# A nanobody against ribosomal protein uL29

The binder covers a mostly helical, charge-rich surface of bacterial uL29, a protein of the large ribosomal subunit, along with its N-terminus and a short loop. Nothing here is measured: every structure and outcome comes from a structure prediction model.

Target: MKRKELENFKTKPLPEVDKEVRLHEERLMNLKKDLVLGKVKNIREIRQIKKSLAQLLTIKRSRANTDK

Starting nanobody: QVQLQESGGGLVQAGGSLRLSCAASERLSSFGAMGWFRQGPGKEREFAAAIRWLGGSTYYADSVKGRFTISRDNDKNTVYLQMNSLKPDDTAVYYCAADPKYSILISPRPEDYDYWGQGTQVTVSS

In silico complex, binder last:
């Protein structure tokens, strides 16, 4: 995920962050399915999506800590 | 196989608004980006706006920035282009396009988009 996009999600409402997490999971699932079926060969995209998902989950965790 | 269907075009007076829709035959999660191109009379097809599936980043040509807004509705498999403050120079056939590849950057080049709609005419009268 681009640095500017990531910074934007740090200030967005948590429901919007949760929605973005679900969008990443859906894309990842479709790509993994296509990879198993031999339709998609770009493993780099799968790796990039996993990184973006981890970044989003870190933002969620960080904001939950600051609400304490 | 992939089909894109544009709607919402028509005739509108200068200063008016239109909302274009592009319905996809597959889920939007099958695409890395979707966007709109336009071709005015006697002009080359030019980039107008696009949106990334992941991250939701939007990109606009300078000629439409601030007046056009691209958005998506994942549940309806549809991408929208809200066009406000329309000018006669916005008169064109508007094409929906989709790029199946994931990319951090959206391309303004028509050659990088694999799927295209048939186009919808937008006419802005003075």
């Amino acid at each position: 995920m681009k640095r500017k996009e990531l910074e934007n999600f740090k200030t967005k409402p948590l429901p919007e962050v949760d929605k973005e997490v679900r969008l990443h999971e859906e894309r990842l699932m479709n790509l993994k399915k296509d990879l198993v079926l031999g339709k998609v060969k770009n493993i780099r995209e799968i790796r990039q999506i996993k990184k973006s998902l981890a970044q989003l989950l870190t933002i969620k965790r960080s904001r939950a800590n600051t609400d304490k | 196989q992939v089909q894109l269907q544009e709607s919402g075009g028509g005739l509108v007076q200068a200063g008016g608004s239109l909302r274009l829709s592009c319905a996809a035959s597959e889920r939007l999660s099958s695409f890395g980006a979707m966007g709109w191109f336009r071709q005015g009379p006697g002009k080359e097809r030019e980039f107008a706006a696009a949106i990334r599936w992941l991250g939701g980043s939007t990109y606009y040509a300078d000629s439409v920035k601030g007046r056009f807004t691209i958005s998506r509705d994942n549940d309806k498999n549809t991408v929208y282009l809200q066009m406000n403050s329309l000018k006669p120079d916005d008169t064109a056939v508007y094409y929906c396009a989709a790029d199946p590849k994931y990319s951090i950057l959206i391309s303004p080049r028509p050659e990088d988009y694999d799927y295209w709609g048939q186009g919808t005419q937008v006419t802005v009268s003075s």

Numbering runs sequentially along each chain, not by an antibody scheme. Edits are always in the binder, and each mutant is made from and compared with the template, the best design so far.

## The CDR loops and the central helix

Problem: Up, down or flat: how does G32->A/W53->Y/L54->V/K101->G affect predicted binding?

Solution: Up, and this mutant becomes the template. The starting design cannot be placed reliably, but this one can. In CDR2, Y53 rests against target L23 and R27 and hydrogen-bonds to E26, while V54 nestles against target H24, R27 and I49. A32 (CDR1) and G101 (CDR3) only graze target R27 and E45. Smaller side chains may let the loops settle closer, though no single edit can be credited.

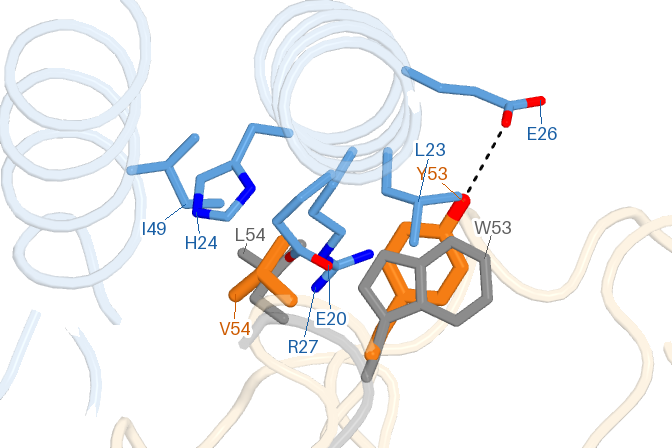
L54->V and W53->Y near target L23, H24, E26 and R27, with old side chains gray, new ones orange and target residues blue. Dashes in these pictures mark polar contacts in a single prediction; a bond that most other predictions lack is treated as absent in the text.

Problem: Is Y53->W/V54->L/S103->N expected to increase affinity?

Solution: No; a decrease is expected. W53 trades the hydrogen bond to target E26 for one to the L23 backbone, and L54 adds contact with L23. In CDR3, position 103 stays disengaged and binder I104 loses target R44. The bulkier CDR2 pair may seat the binder less well.

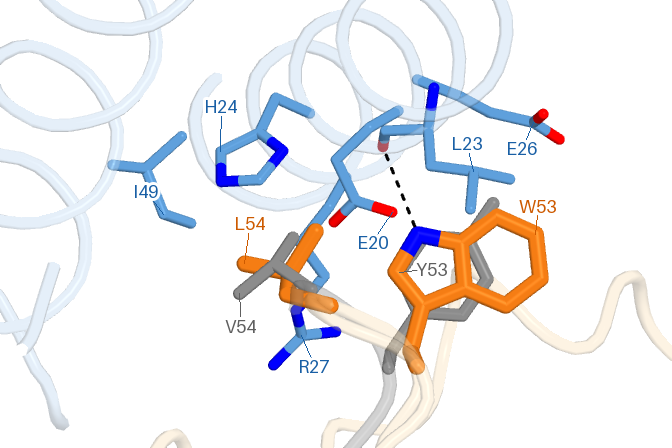
V54->L and Y53->W beside target L23, H24, E26 and R27.

Problem: Where is F31->W/A32->R/G101->W predicted to land relative to the template?

Solution: Far below it, with no dependable pose. All three original residues lightly touch target R27. Enlarging them together probably crowds it, and R32 adds a like charge.

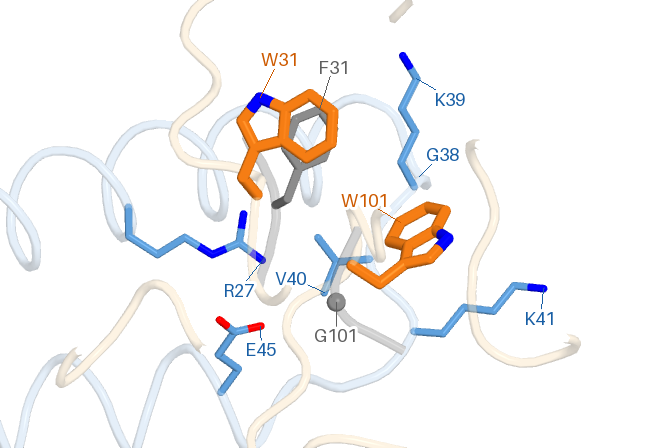
G101->W and F31->W laid onto the template's pose, near target R27, K41 and E45.

Problem: Any predicted binding benefit from V54->E?

Solution: None; it is a liability. E54 forms a salt bridge with target R27 and a hydrogen bond to N30, but in a different pose, without valine's contacts to H24 and I49. A carboxylate seems ill suited to the original, partly nonpolar site.

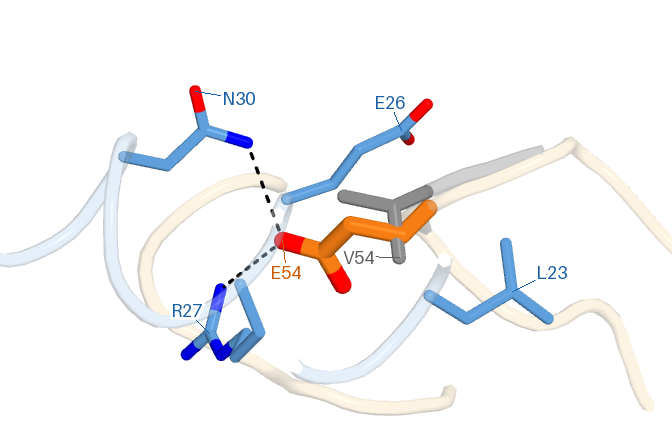
V54->E near target E26, R27 and N30, with the old binder laid onto the new pose.

## The rim and center of the footprint

Problem: Would S29->W/S57->E/Y102->T help or hurt the modelled interaction?

Solution: Help, greatly, and this is the new template. In CDR1, W29 gives up serine's side-chain hydrogen bonds but lies across target E26 and N30, keeping the backbone bonds to R27 and N30. In CDR3, T102 makes a backbone hydrogen bond to target N42, which tyrosine only brushed. Binder D114 gains a salt bridge with target K41, while the binder's own R27 loses one with target E26. In CDR2, E57 swaps a hydrogen bond to target E5 for a nearby like charge, so it may be merely tolerated.

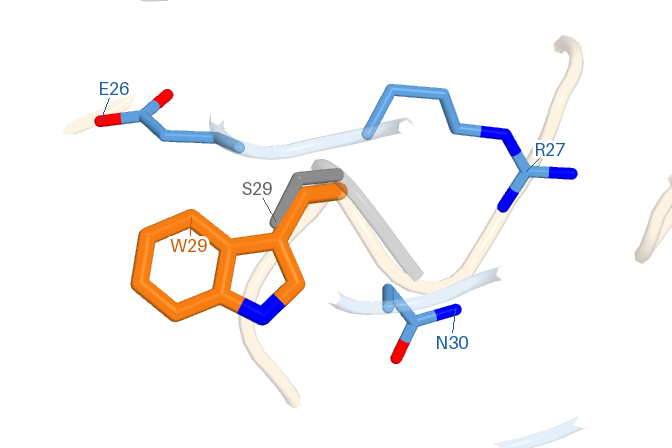
S29->W beside target E26, R27 and N30.

Problem: Does F31->G/V54->Y/G101->Y send predicted binding up, down or nowhere?

Solution: Sharply down, and the model can no longer place the binder. V54 had fitted against target L23, H24 and R27, and G101 had skimmed R27, K41, N42 and E45. Tyrosines may not fit there, and losing the F31 ring could loosen CDR1.

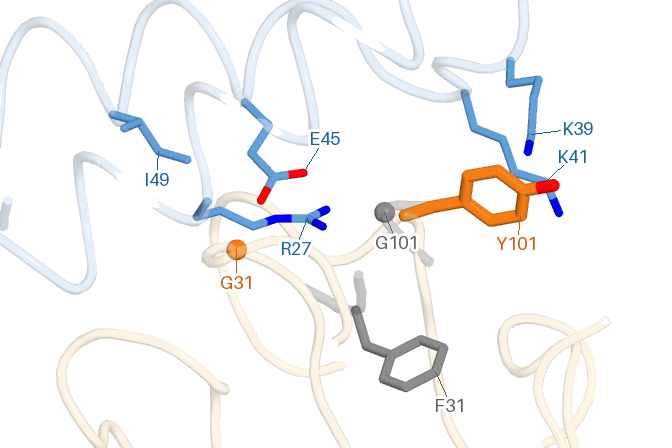
G101->Y and F31->G laid onto the template's pose, near target R27, K41 and E45.

Problem: Should I104->K be expected to raise affinity?

Solution: No; it is expected to fall. I104 leans on target R44, whereas lysine only grazes Q48, and a new contact between binder E57 and target E5 does not compensate. Arginine's hydrocarbon stem plausibly suits a nonpolar neighbor better than another positive charge.

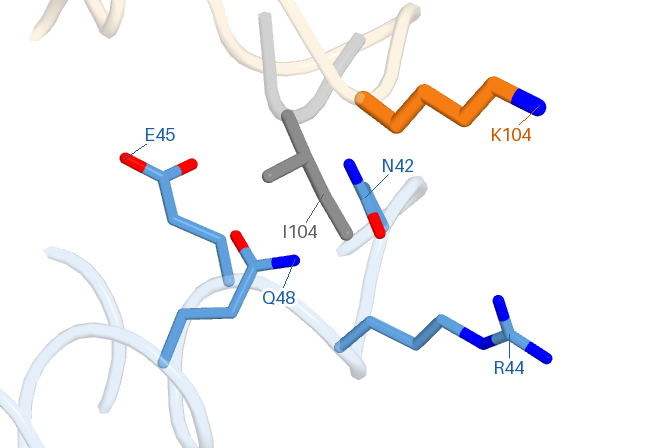
I104->K near target R44, E45 and Q48.

Problem: Where does the prediction put S30->D/F31->L/I104->F against the template?

Solution: Far below it, in another pose. F104 leaves target R44 for M1, E5, F9 and E20. In CDR1, position 30 loses its backbone hydrogen bond to target R27, and L31 just brushes K12. The new aromatic contacts apparently cannot replace the original arrangement.

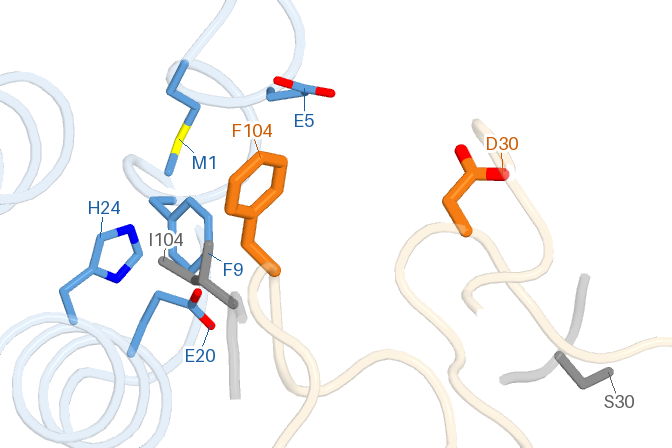
I104->F and S30->D with target M1, E5, F9 and E20, the old binder laid onto the new pose.

Problem: Does the model show any binding benefit from S30->H/F31->Y/V54->H?

Solution: None; it is a severe liability, leaving no trustworthy pose. All three original residues touch target R27, S30 through a backbone hydrogen bond. Larger polar rings may disturb that cluster.

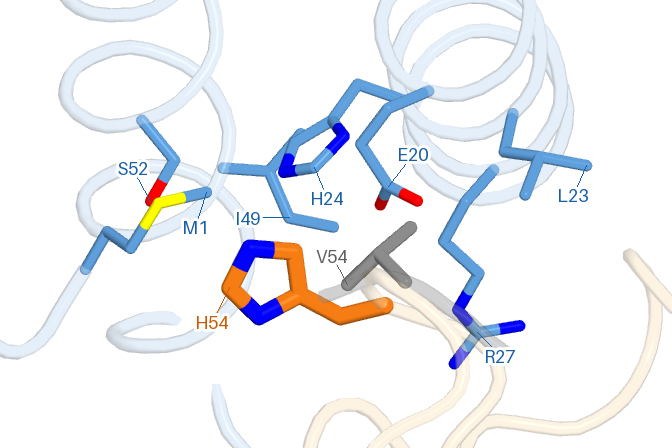
V54->H laid onto the template's pose, near target L23, H24, R27 and I49.

## Around target K41 and R27

Problem: Is D114->L predicted to help or hurt?

Solution: Hurt. Leucine cannot keep this CDR3 position's salt bridge with target K41 and finds no lasting partner. Binder T102 also loses its backbone bond to target N42, suggesting that the charge pair steadies CDR3 against the target's loop.

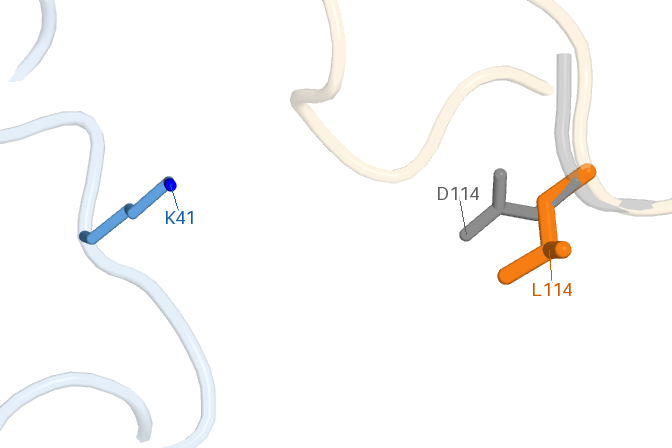
D114->L beside target K41.

Problem: Up, down or flat: what does F31->D do to predicted binding?

Solution: Far down, with no reliable placement. F31 makes only faint contact with target R27, so its contacts do not explain the loss. Its ring may instead support the shape of CDR1.

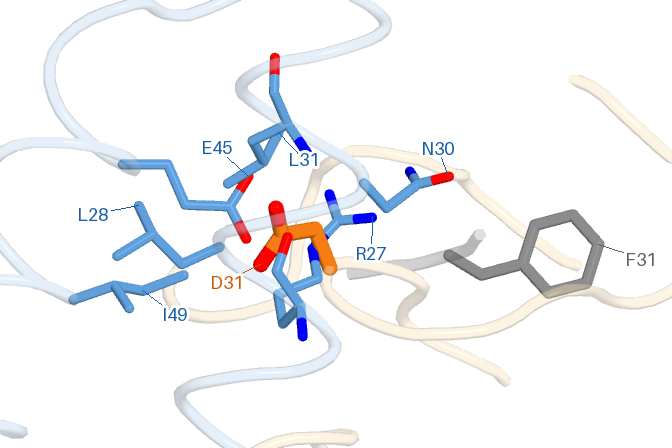
F31->D laid onto the template's pose, near target R27, N30 and L31.

Problem: Is higher affinity expected from T102->K?

Solution: No; essentially no change is expected, and T102 stays. Lysine adds contact with target K41 and keeps the bond to N42. That bond uses the binder's backbone, which probably explains the tolerance.

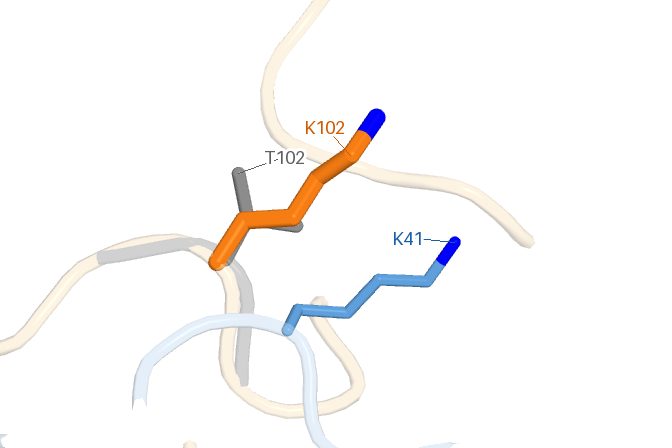
T102->K beside target K41.

## The helical face and the N-terminus

Problem: Where does V54->I land in the predictions, relative to the template?

Solution: Far below it. Isoleucine keeps target H24 and R27 but exchanges L23 for I49. Backbone hydrogen bonds from binder W29 to target N30 and from binder T102 to target N42 disappear. One extra methylene seems enough to shift the other loops.

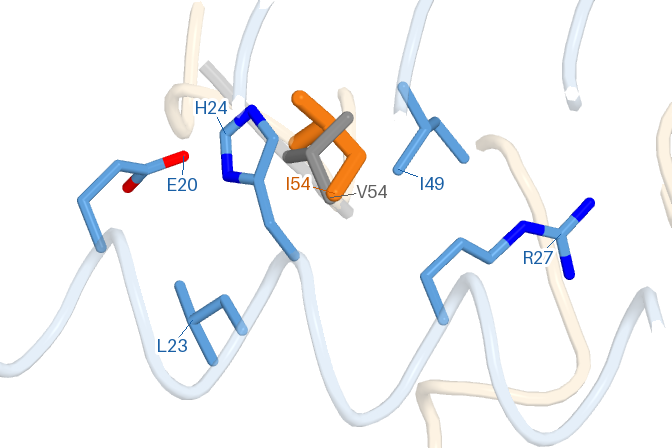
V54->I among target L23, H24, R27 and I49.

Problem: Any computed binding benefit from L105->Y?

Solution: Yes, a predicted benefit, and the mutant becomes the template. Leucine at this CDR3 position had no steady partner, but tyrosine reaches target K2, and binder I104 gains contact with target E45. The ring probably offers a broad face for the lysine's long side chain.

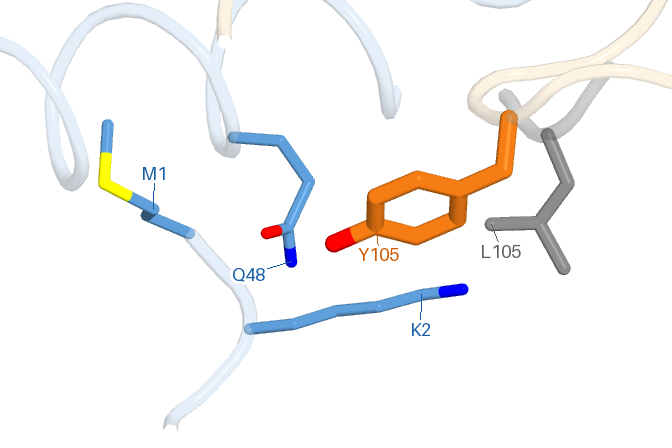
L105->Y near target M1, K2 and Q48.

Problem: Would F31->W/P100->V/G101->R help or hurt predicted binding?

Solution: Hurt, badly; no convincing pose remains. P100 in CDR3 had touched target K41 and made a backbone hydrogen bond to R27. Losing its rigidity, enlarging F31 or putting arginine near those two positive target residues could each contribute.

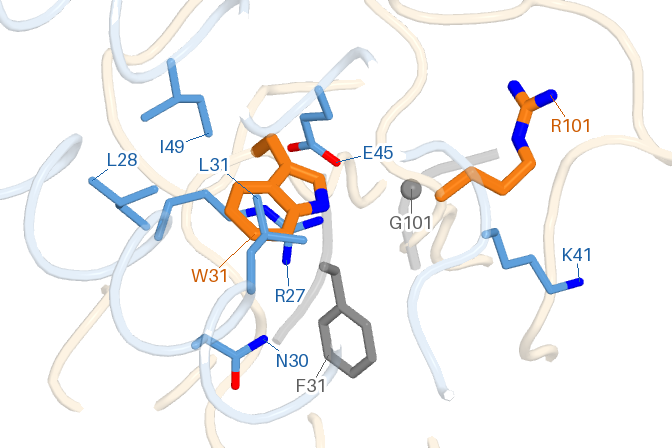
F31->W and G101->R laid onto the template's pose, near target R27, K41 and E45.

Problem: Is predicted binding up, down or flat with V54->A/E57->Y/T102->S?

Solution: Down. Y57 removes the like-charge pairing, contacts target K2 and E5, and hydrogen-bonds to the K2 backbone. S102 keeps the bond to target N42, binder R52 gains a salt bridge with target E45, and binder Y53 settles against target E26. But A54 retains only target H24, losing L23 and R27, which may outweigh those gains.

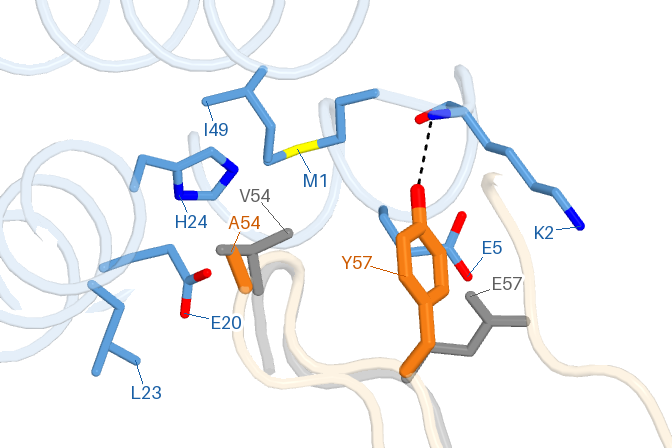
V54->A and E57->Y near target K2, E5, L23 and H24.

## CDR1 and CDR2 against the helices

Problem: Is S30->T/R52->Y/G55->P/E57->P expected to strengthen binding?

Solution: No; a large decrease is expected, and the pose becomes uncertain. S30 and G55 had made backbone hydrogen bonds to target R27 and E20, respectively, while R52 and E57 sat near target E5. Proline lacks an amide hydrogen and restricts the backbone, so two may distort CDR2.

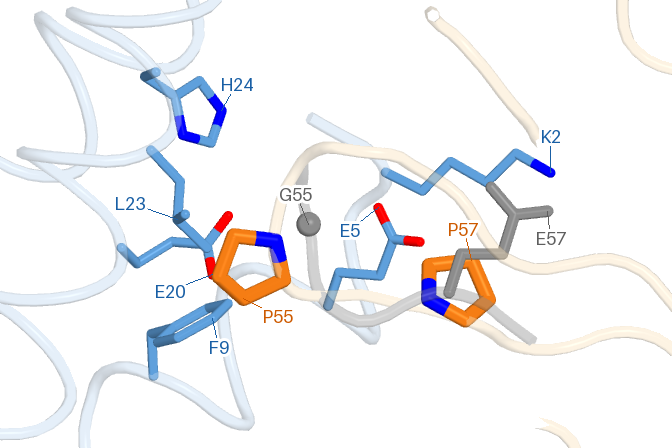
G55->P and E57->P laid onto the template's pose, near target E5 and E20.

Problem: Above, below or on par: where is F31->L/V54->M/G101->S predicted to fall?

Solution: Far below the template, without a credible pose. Though chemically mild, all three edits alter residues touching target R27, and methionine may be too long for valine's place by target L23 and H24. Their separate effects are unknown.

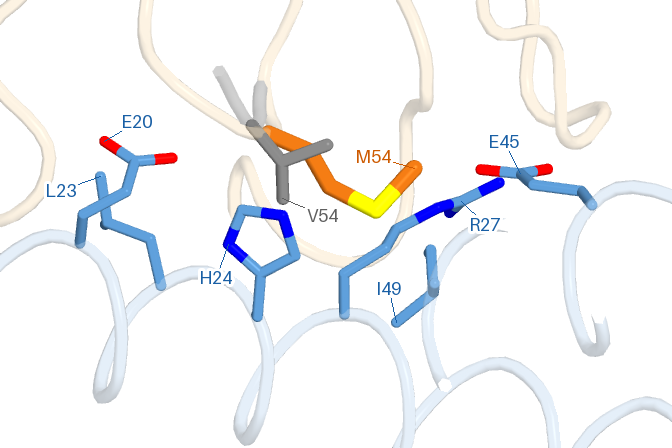
V54->M laid onto the template's pose, near target L23, H24 and R27.

Problem: Is any binding benefit predicted from A32->Y?

Solution: None; it is a major liability, and the model finds no firm placement. Alanine lightly touches target R27 and E45, in a gap probably too narrow for a ring.

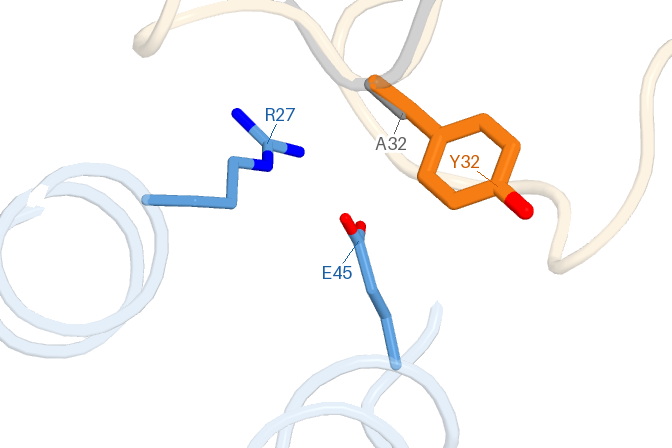
A32->Y laid onto the template's pose, near target R27 and E45.

## What this target wants

The best design carries S29->W/G32->A/W53->Y/L54->V/S57->E/K101->G/Y102->T/L105->Y. It is predicted to bind far better than the start, with a confidently modelled interface.

Final nanobody: QVQLQESGGGLVQAGGSLRLSCAASERLWSFAAMGWFRQGPGKEREFAAAIRYVGGETYYADSVKGRFTISRDNDKNTVYLQMNSLKPDDTAVYYCAADPGTSIYISPRPEDYDYWGQGTQVTVSS

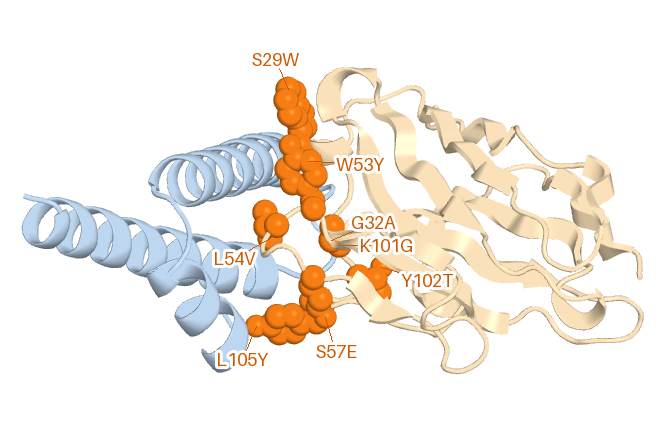
The whole final complex, with the target pale blue, the binder pale orange and side chains that differ from the start as orange spheres.

The predictions favor a close fit around target R27, held by backbone hydrogen bonds from binder W29, S30 and P100 and flanked by Y53 and V54. Broad rings suit positions 29 and 53 along the helix, with the tyrosine also bonding to target E26, though neither was tested alone. Position 54 favors valine over every replacement tried, even isoleucine. Next to it, G55 bonds through its backbone to target E20.

In CDR3, the predictions favor a nonpolar I104 against target R44, E45 and Q48, an aromatic Y105 against target K2, and an acidic D114 paired with target K41. Position 102 accepts threonine or lysine, since its bond to target N42 uses the backbone.

They argue against bulk at binder position 32, positive charge at 104 and replacing F31, despite its faint contact. Enlarging G101 or adding prolines to CDR2 also looks risky, although those edits appear only in combinations.